The target was the HIT domain-containing protein from Nocardioides.

Target sequence: MSATSDDCIFCTIVAGEIPADVIGRSEHAIAFKDLNPQAPFHALVVPLDHHENVAASAAADPAVIGHLVALADTVARESGNPDYRLVANTGAAVGQSVFHTHFHVLGGSSRMSESLI

Starting nanobody, numbered sequentially rather than by an antibody scheme: QVQLVESGGGLVQAGGSLRLSCAASGNGFYIFAMGWYRQTPGSQRELVATISRGFAPDAGNTNYVDSVKGRFTISGDNAKNTVYLQMSSLKPEDTAVYYCNLDAILLRKREEYDYWGQGTQVTVSS

Predicted structure:
């Protein structure tokens, strides 16, 4: 069952009601490019159901996390980026600004930092 | 409903600095770009600087009109829906009314909307 929120930009993108640069879709998730990429390849992988963060999505349906990771790997590889970082921010204090579960998929940089932060 | 609150204008001597702020308040919208424009009497509004936002922390793509590059810096605080314009090395030619602008989507109506502030006067004396 699909959960949505009328106050969520990602729900609106999932519904196809505003444009996004969609690069992949599965039964459970959509992938689209970030509006201001932070790496040469920067995509978001977003479940169709609305939950505030990855932990909440996992609590509702643990399988969805696997679906997100699978779509992330697929779109990264199809875009020529087999080496990538997968990042999820949980909470405003660490930079979460859209409270709908998403992974950042970051790749395409030979100079990507070896430090995590 | 979106409300814009501008602040930071005033009178300053040439070579001085001012910091403009524009805060968007309300709910039910997503802001994908904010910026500053300026206008002198008898002229059209001129773009000064914009910042567009992505979905990552500290994300922002900035643009500046050539006449302010190196002197003005636009920045944002996405958590507060606030944009700043740090103006340094001010010249008399920078005298204008400065307007905050934002492009937002009203999420419940799913309509793109363009909002403007009321303007704040910046006067640079020689």
């Amino acid at each position: 069952m699909s959960a949505t929120s009328d106050d969520c930009i990602f729900c609106t993108i999932v519904a196809g009601e505003i444009p996004a640069d969609v690069i992949g879709r599965s039964e459970h998730a959509i992938a689209f490019k970030d509006l201001n990429p932070q790496a040469p390849f920067h995509a978001l992988v977003v479940p169709l159901d609305h939950h505030e963060n990855v932990a909440a999505s996992a609590a509702a349906d643990p399988a969805v996390i696997g679906h997100l990771v699978a779509l992330a790997d697929t779109v990264a590889r199809e875009s020529g980026n087999p080496d990538y970082r997968l990042v999820a921010n949980t909470g405003a204090a660490v930079g979460q600004s859209v409270f709908h579960t998403h992974f950042h998929v970051l790749g395409g940089s030979s100079r990507m930092s070896e430090s995590l932060i | 409903q979106v409300q814009l609150v501008e602040s930071g204008g005033g009178l300053v001597q040439a070579g001085g600095s001012l910091r403009l702020s524009c805060a968007a308040s309300g709910n039910g919208f997503y802001i994908f770009a904010m910026g500053w424009y300026r206008q002198t009497p008898g002229s059209q509004r001129e773009l000064v600087a914009t910042i567009s936002r992505g979905f990552a922390p500290d994300a922002g793509n900035t643009n500046y009109v050539d006449s302010v590059k190196g002197r003005f810096t636009i920045s944002g605080d996405n958590a507060k829906n606030t944009v700043y314009l740090q103006m340094s090395s001010l010249k008399p030619e920078d005298t204008a009314v400065y307007y905050c602008n934002l492009d937002a989507i009203l999420l419940r109506k799913r309509e793109e909307y363009d909002y403007w502030g009321q303007g704040t006067q910046v006067t640079v004396s020689s």

All the structures and changes in binding described here were predicted by computation, and none was measured.

The first variant carried I105V in CDR3 and was predicted to be harmless. Ile105 had rested against the target's Ile18, and valine, one carbon smaller, kept that contact while also meeting Ile9. Either branched side chain apparently suited this hydrophobic patch, and the starting design remained the template.

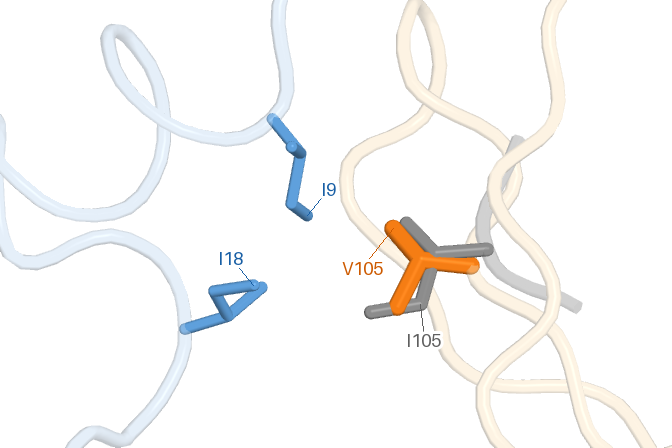
The I105V swap beside target Ile9 and Ile18, with the old side chain gray, the new one orange and target residues blue. Only one of the repeated predictions is pictured each time, with dashes for its possible hydrogen bonds; the text counts only contacts that most of the models share.

Combining G28A, Y30R, S52R and I105L gave a far poorer predicted binder. In the template, Gly28 grazed target Asp7, Tyr30 lay against target Ile9, Ser52 made a backbone hydrogen bond with target Asn36, and Ile105 touched target Ile18. The variant could not be placed reliably. Two long, charged arginines may have been hard to accommodate, but no single swap could be blamed.

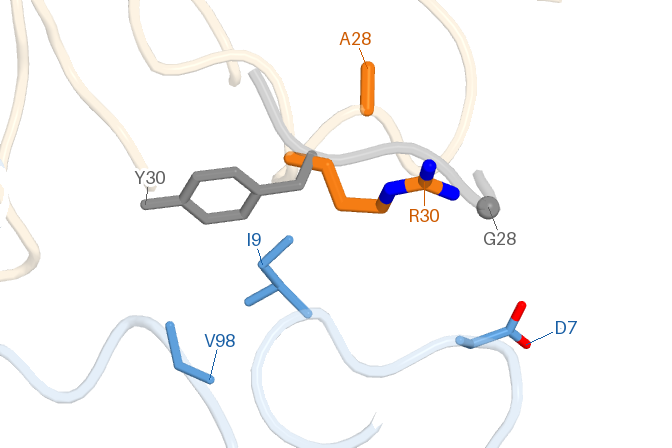
Y30R and G28A, superimposed on the template's pose, near target Asp7, Ile9 and Val98.

With F32Y, F55Y, L107I and R110K, predicted affinity rose. The binder's Phe32 had lacked a steady partner, whereas Tyr32 reached target Leu35. In CDR2, Tyr55 kept the backbone hydrogen bond to target Asp34 and the packing against Phe10, Asp34, Leu35 and Leu44, while touching the target's Phe32 in place of Val98. Ile107 lay along target Asp7, Cys8 and Ile9, as leucine had. Lys110 gave up arginine's salt bridge to target Asp6, retained the one to Glu17, and added Ile18 to its packing against Thr12 and Glu17. The new nonpolar contacts may have helped, and all four swaps entered the template together.

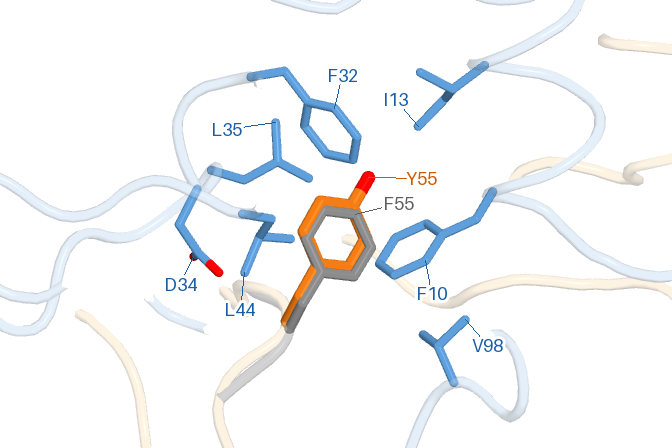
F55Y among target Phe10, Ile13, Phe32, Asp34, Leu35, Leu44 and Val98.

S52F, in CDR2, was strongly disfavored by the calculation. Ser52 only brushed target Asn36 in this template, and with phenylalanine no dependable binding mode emerged. The likeliest reading was that an aromatic ring did not fit there, or distorted the binder's loop.

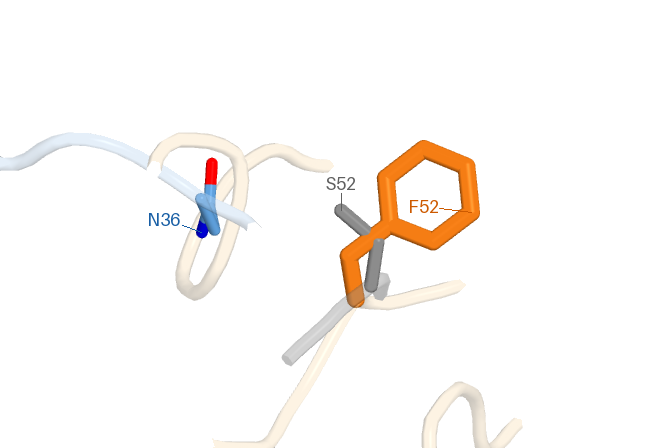
S52F, overlaid on the template's pose, next to target Asn36.

The P57Q variant scored below the template. Pro57 had sat against target Gly95; glutamine instead made a backbone hydrogen bond with target Ser97, and the binder's Tyr55 picked up target Ile13. Those gains seemingly failed to make up for losing proline, whose ring restrains a loop and can lie close against a glycine.

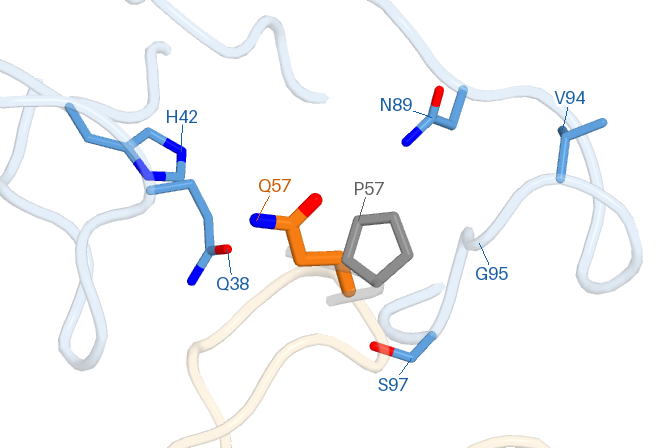
P57Q with target Gln38, His42, Asn89, Val94, Gly95 and Ser97.

Next came G54S, which was predicted to be helpful. Glycine had only skimmed target Asp34, Leu35 and Asn36, but serine hydrogen-bonded to Asp34 and packed against Asn36 and Gln38. Elsewhere, binder Ala59 met target Gln38, and the framework residues Asn61 and Ala79 met target Asn36 and Ala92, respectively. A small hydroxyl group appeared to seat CDR2 better on this polar loop, and the swap was kept.

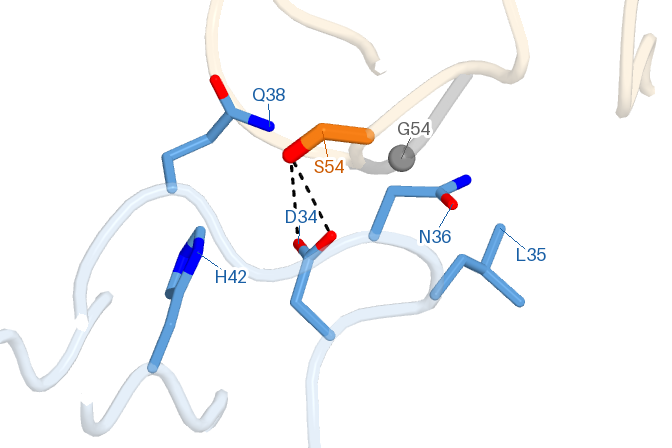
G54S beside target Asp34, Leu35, Asn36, Gln38 and His42.

With I107S, predicted affinity fell sharply. Ile107 had covered target Asp7, Cys8 and Ile9, and the serine variant had no trustworthy placement. A short polar side chain presumably could not supply the hydrophobic surface that CDR3 needed here.

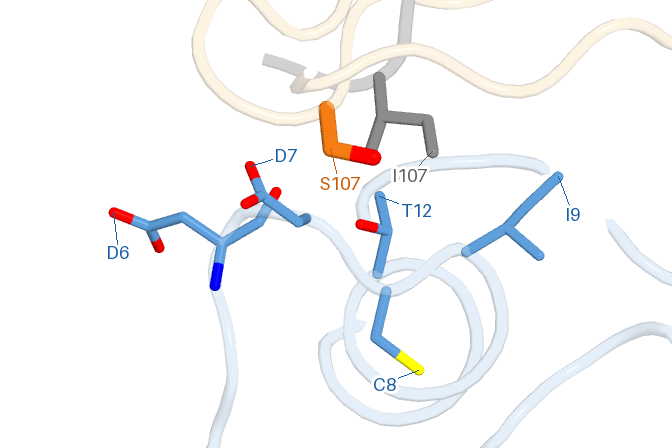
I107S near target Asp6, Asp7, Cys8, Ile9 and Thr12.

A variant with S54D, Y55L, P57S and I105T scored far below the template, and its position on the target was uncertain. Aspartate put a negative charge where Ser54 had bonded to target Asp34, and leucine removed the ring nestled among target Phe10, Leu35, Leu44 and Val98. The proline on target Gly95 and the isoleucine on target Ile18 both became polar residues. Any of these could have contributed.

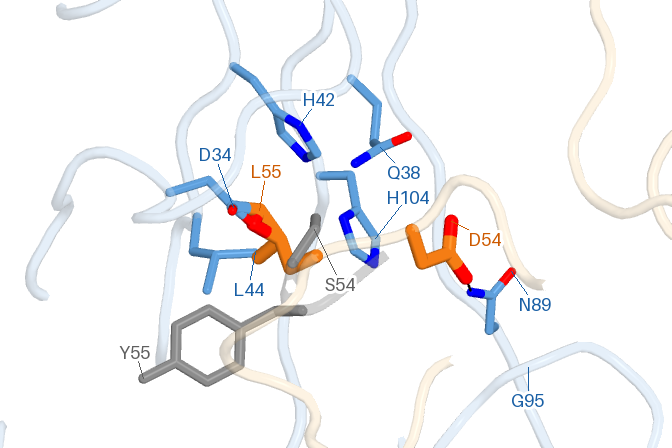
Y55L and S54D with target Asp34, Gln38, His42, Leu44, Asn89, Gly95 and His104.

The set S54R, I105L, I107V and K110T was heavily disfavored by the calculation and yielded no convincing complex. Arginine was much bulkier than the serine beside target Asp34, and threonine could not replace lysine's salt bridge to target Glu17. The other two swaps reshaped side chains that had packed against target Ile18 and the stretch from Asp7 to Ile9. Their separate costs remained unknown.

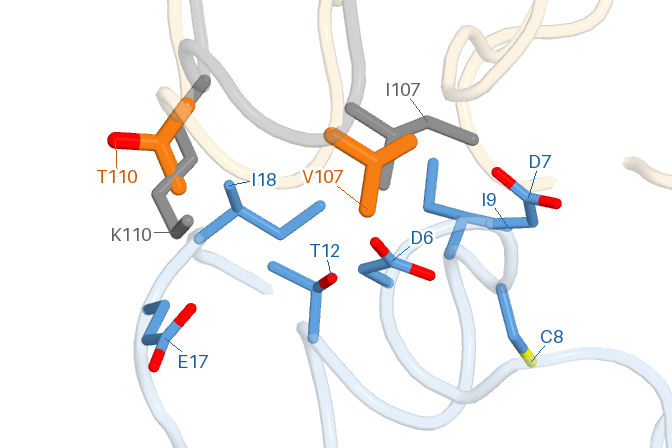
I107V and K110T with target Asp6, Asp7, Cys8, Ile9, Thr12, Glu17 and Ile18.

Y55F left predicted affinity essentially unchanged. Phenylalanine made the same contacts with target Phe10, Asp34, Leu35, Leu44 and Val98, including the backbone hydrogen bond to Asp34. This suggested that the ring mattered more than its hydroxyl, and that F55Y had contributed little to the earlier gain. The template retained Tyr55.

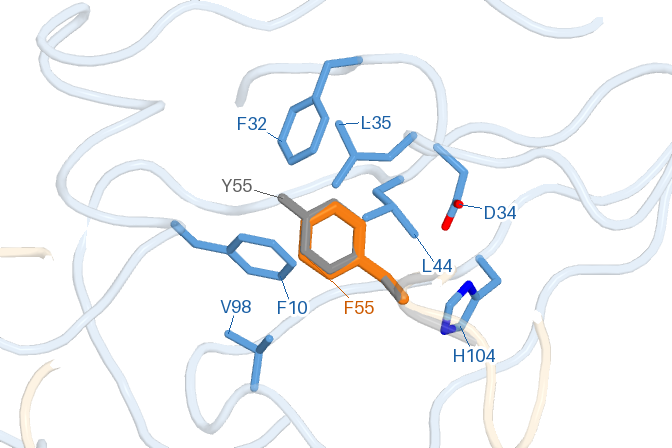
Y55F among target Phe10, Phe32, Asp34, Leu35, Leu44, Val98 and His104.

The R53M swap in CDR2 produced a better predicted binder, which became the template. Methionine preserved arginine's backbone hydrogen bond to target Asn36, while the binder's Ser54 stopped packing against that residue. The contacts did not explain the improvement.

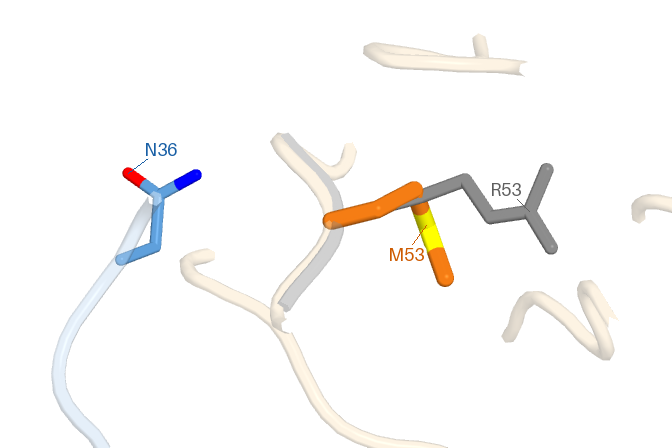
R53M next to target Asn36.

Together, G28E, Y30W, Y32K and Y55W were predicted to be very harmful. Gly28 had lightly touched target Asp7, Tyr30 had spanned target Ile9 and Val98, and Tyr32 had leaned on target Leu35; the variant's contacts could not be assigned reliably. The tryptophans may have been too large, particularly in the hydrophobic site occupied by Tyr55. Alternatively, the new charges may have sat badly beside the target's aspartate and leucine.

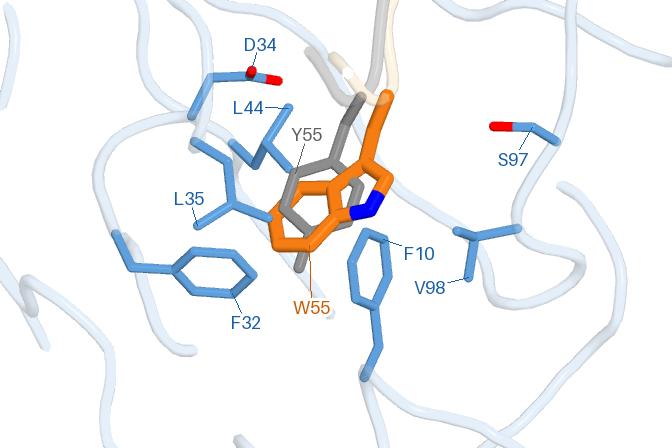
Y55W with target Phe10, Phe32, Asp34, Leu35, Leu44, Ser97 and Val98.

P57E scored far below the template. Proline had again rested on target Gly95, whereas the glutamate variant found no well-defined pose. As with glutamine, losing the compact, rigid ring was a plausible cause, and the charge may have added to the penalty.

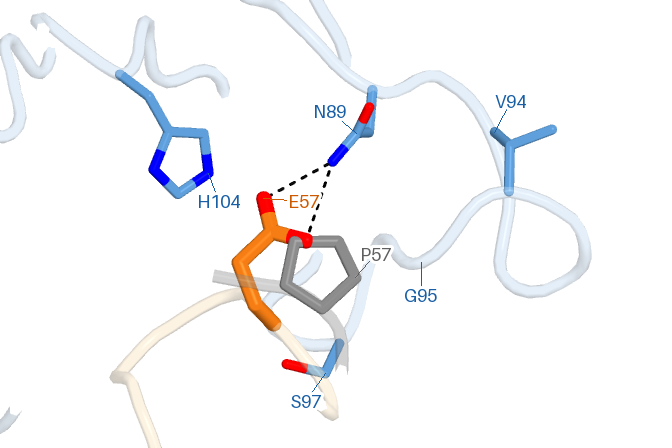
P57E near target Asn89, Val94, Gly95, Ser97 and His104.

When Y30P, Y32F, I107V and K110A were combined, predicted affinity dropped steeply, and no credible complex was obtained. The swaps removed the aromatic ring on target Ile9 and Val98 and the charge paired with target Glu17. They also trimmed the side chains facing target Leu35 and Asp7 to Ile9. The first two losses were chemically more drastic, but none of the four was tested alone.

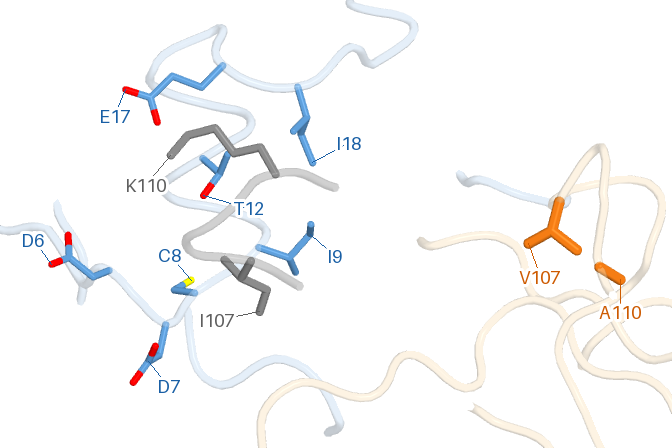
I107V and K110A, placed on the template's pose, with target Asp6, Asp7, Cys8, Ile9, Thr12, Glu17 and Ile18.

K110R gave a much poorer predicted binder. Like lysine, arginine packed against target Thr12, Glu17 and Ile18 and formed the salt bridge to Glu17. Only the packing of binder Asn61 against target Asn36 was lost, so the contacts offered little explanation for so large a drop. Lys110 stayed.

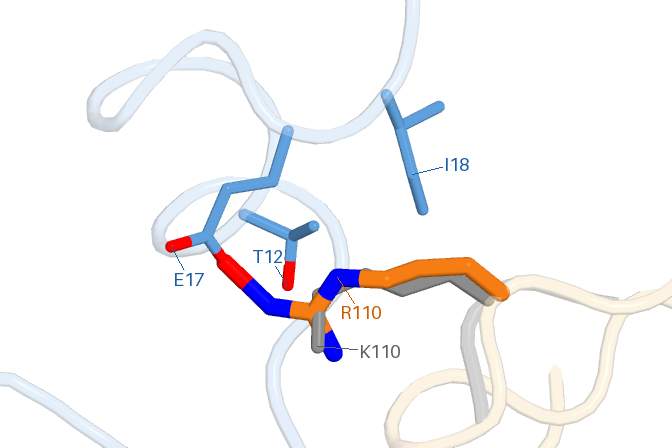
K110R beside target Thr12, Glu17 and Ile18.

The best design overall carried F32Y, R53M, G54S, F55Y, L107I and R110K. It was predicted to bind far better than the starting nanobody, and its interface was modelled with confidence.

Final sequence: QVQLVESGGGLVQAGGSLRLSCAASGNGFYIYAMGWYRQTPGSQRELVATISMSYAPDAGNTNYVDSVKGRFTISGDNAKNTVYLQMSSLKPEDTAVYYCNLDAILIRKKEEYDYWGQGTQVTVSS

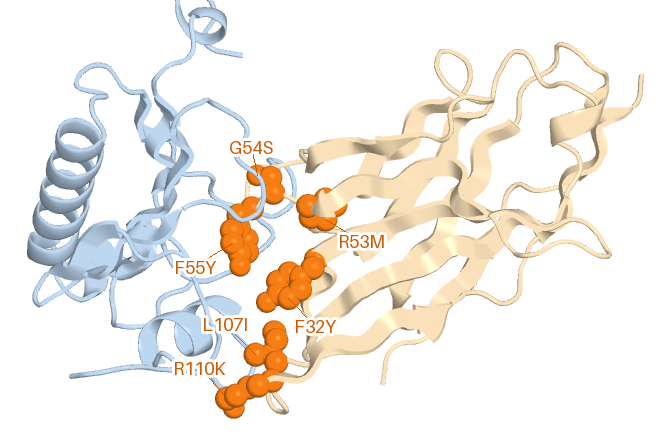
The whole final complex, with the target pale blue, the binder pale orange and side chains that differ from the start as orange spheres.

Against this target, the predictions favored a CDR2 built around tyrosine or phenylalanine at position 55, set among the target's Phe10, Phe32, Leu35, Leu44 and Val98. Around it they preferred serine at 54 to bond with target Asp34, proline at 57 against target Gly95, and serine at 52 and methionine at 53, both making backbone hydrogen bonds with target Asn36. In CDR1, Tyr30 and Tyr32 covered target Ile9, Val98 and Leu35, while framework Asn61 added hydrogen bonds to target Asn36 and Gln38.

In CDR3, the calculation favored branched hydrophobic side chains, with isoleucine or valine at 105 on target Ile18 and isoleucine at 107 along target Asp7 to Ile9. Opposite target Glu17, it preferred lysine to arginine at 110. The single swaps argued against a bulky ring at 52, a long polar or acidic side chain at 57, and a small polar one at 107. Charges at 54, and leucine or tryptophan at 55, appeared only in disfavored combinations, so the predicted case against them was less certain.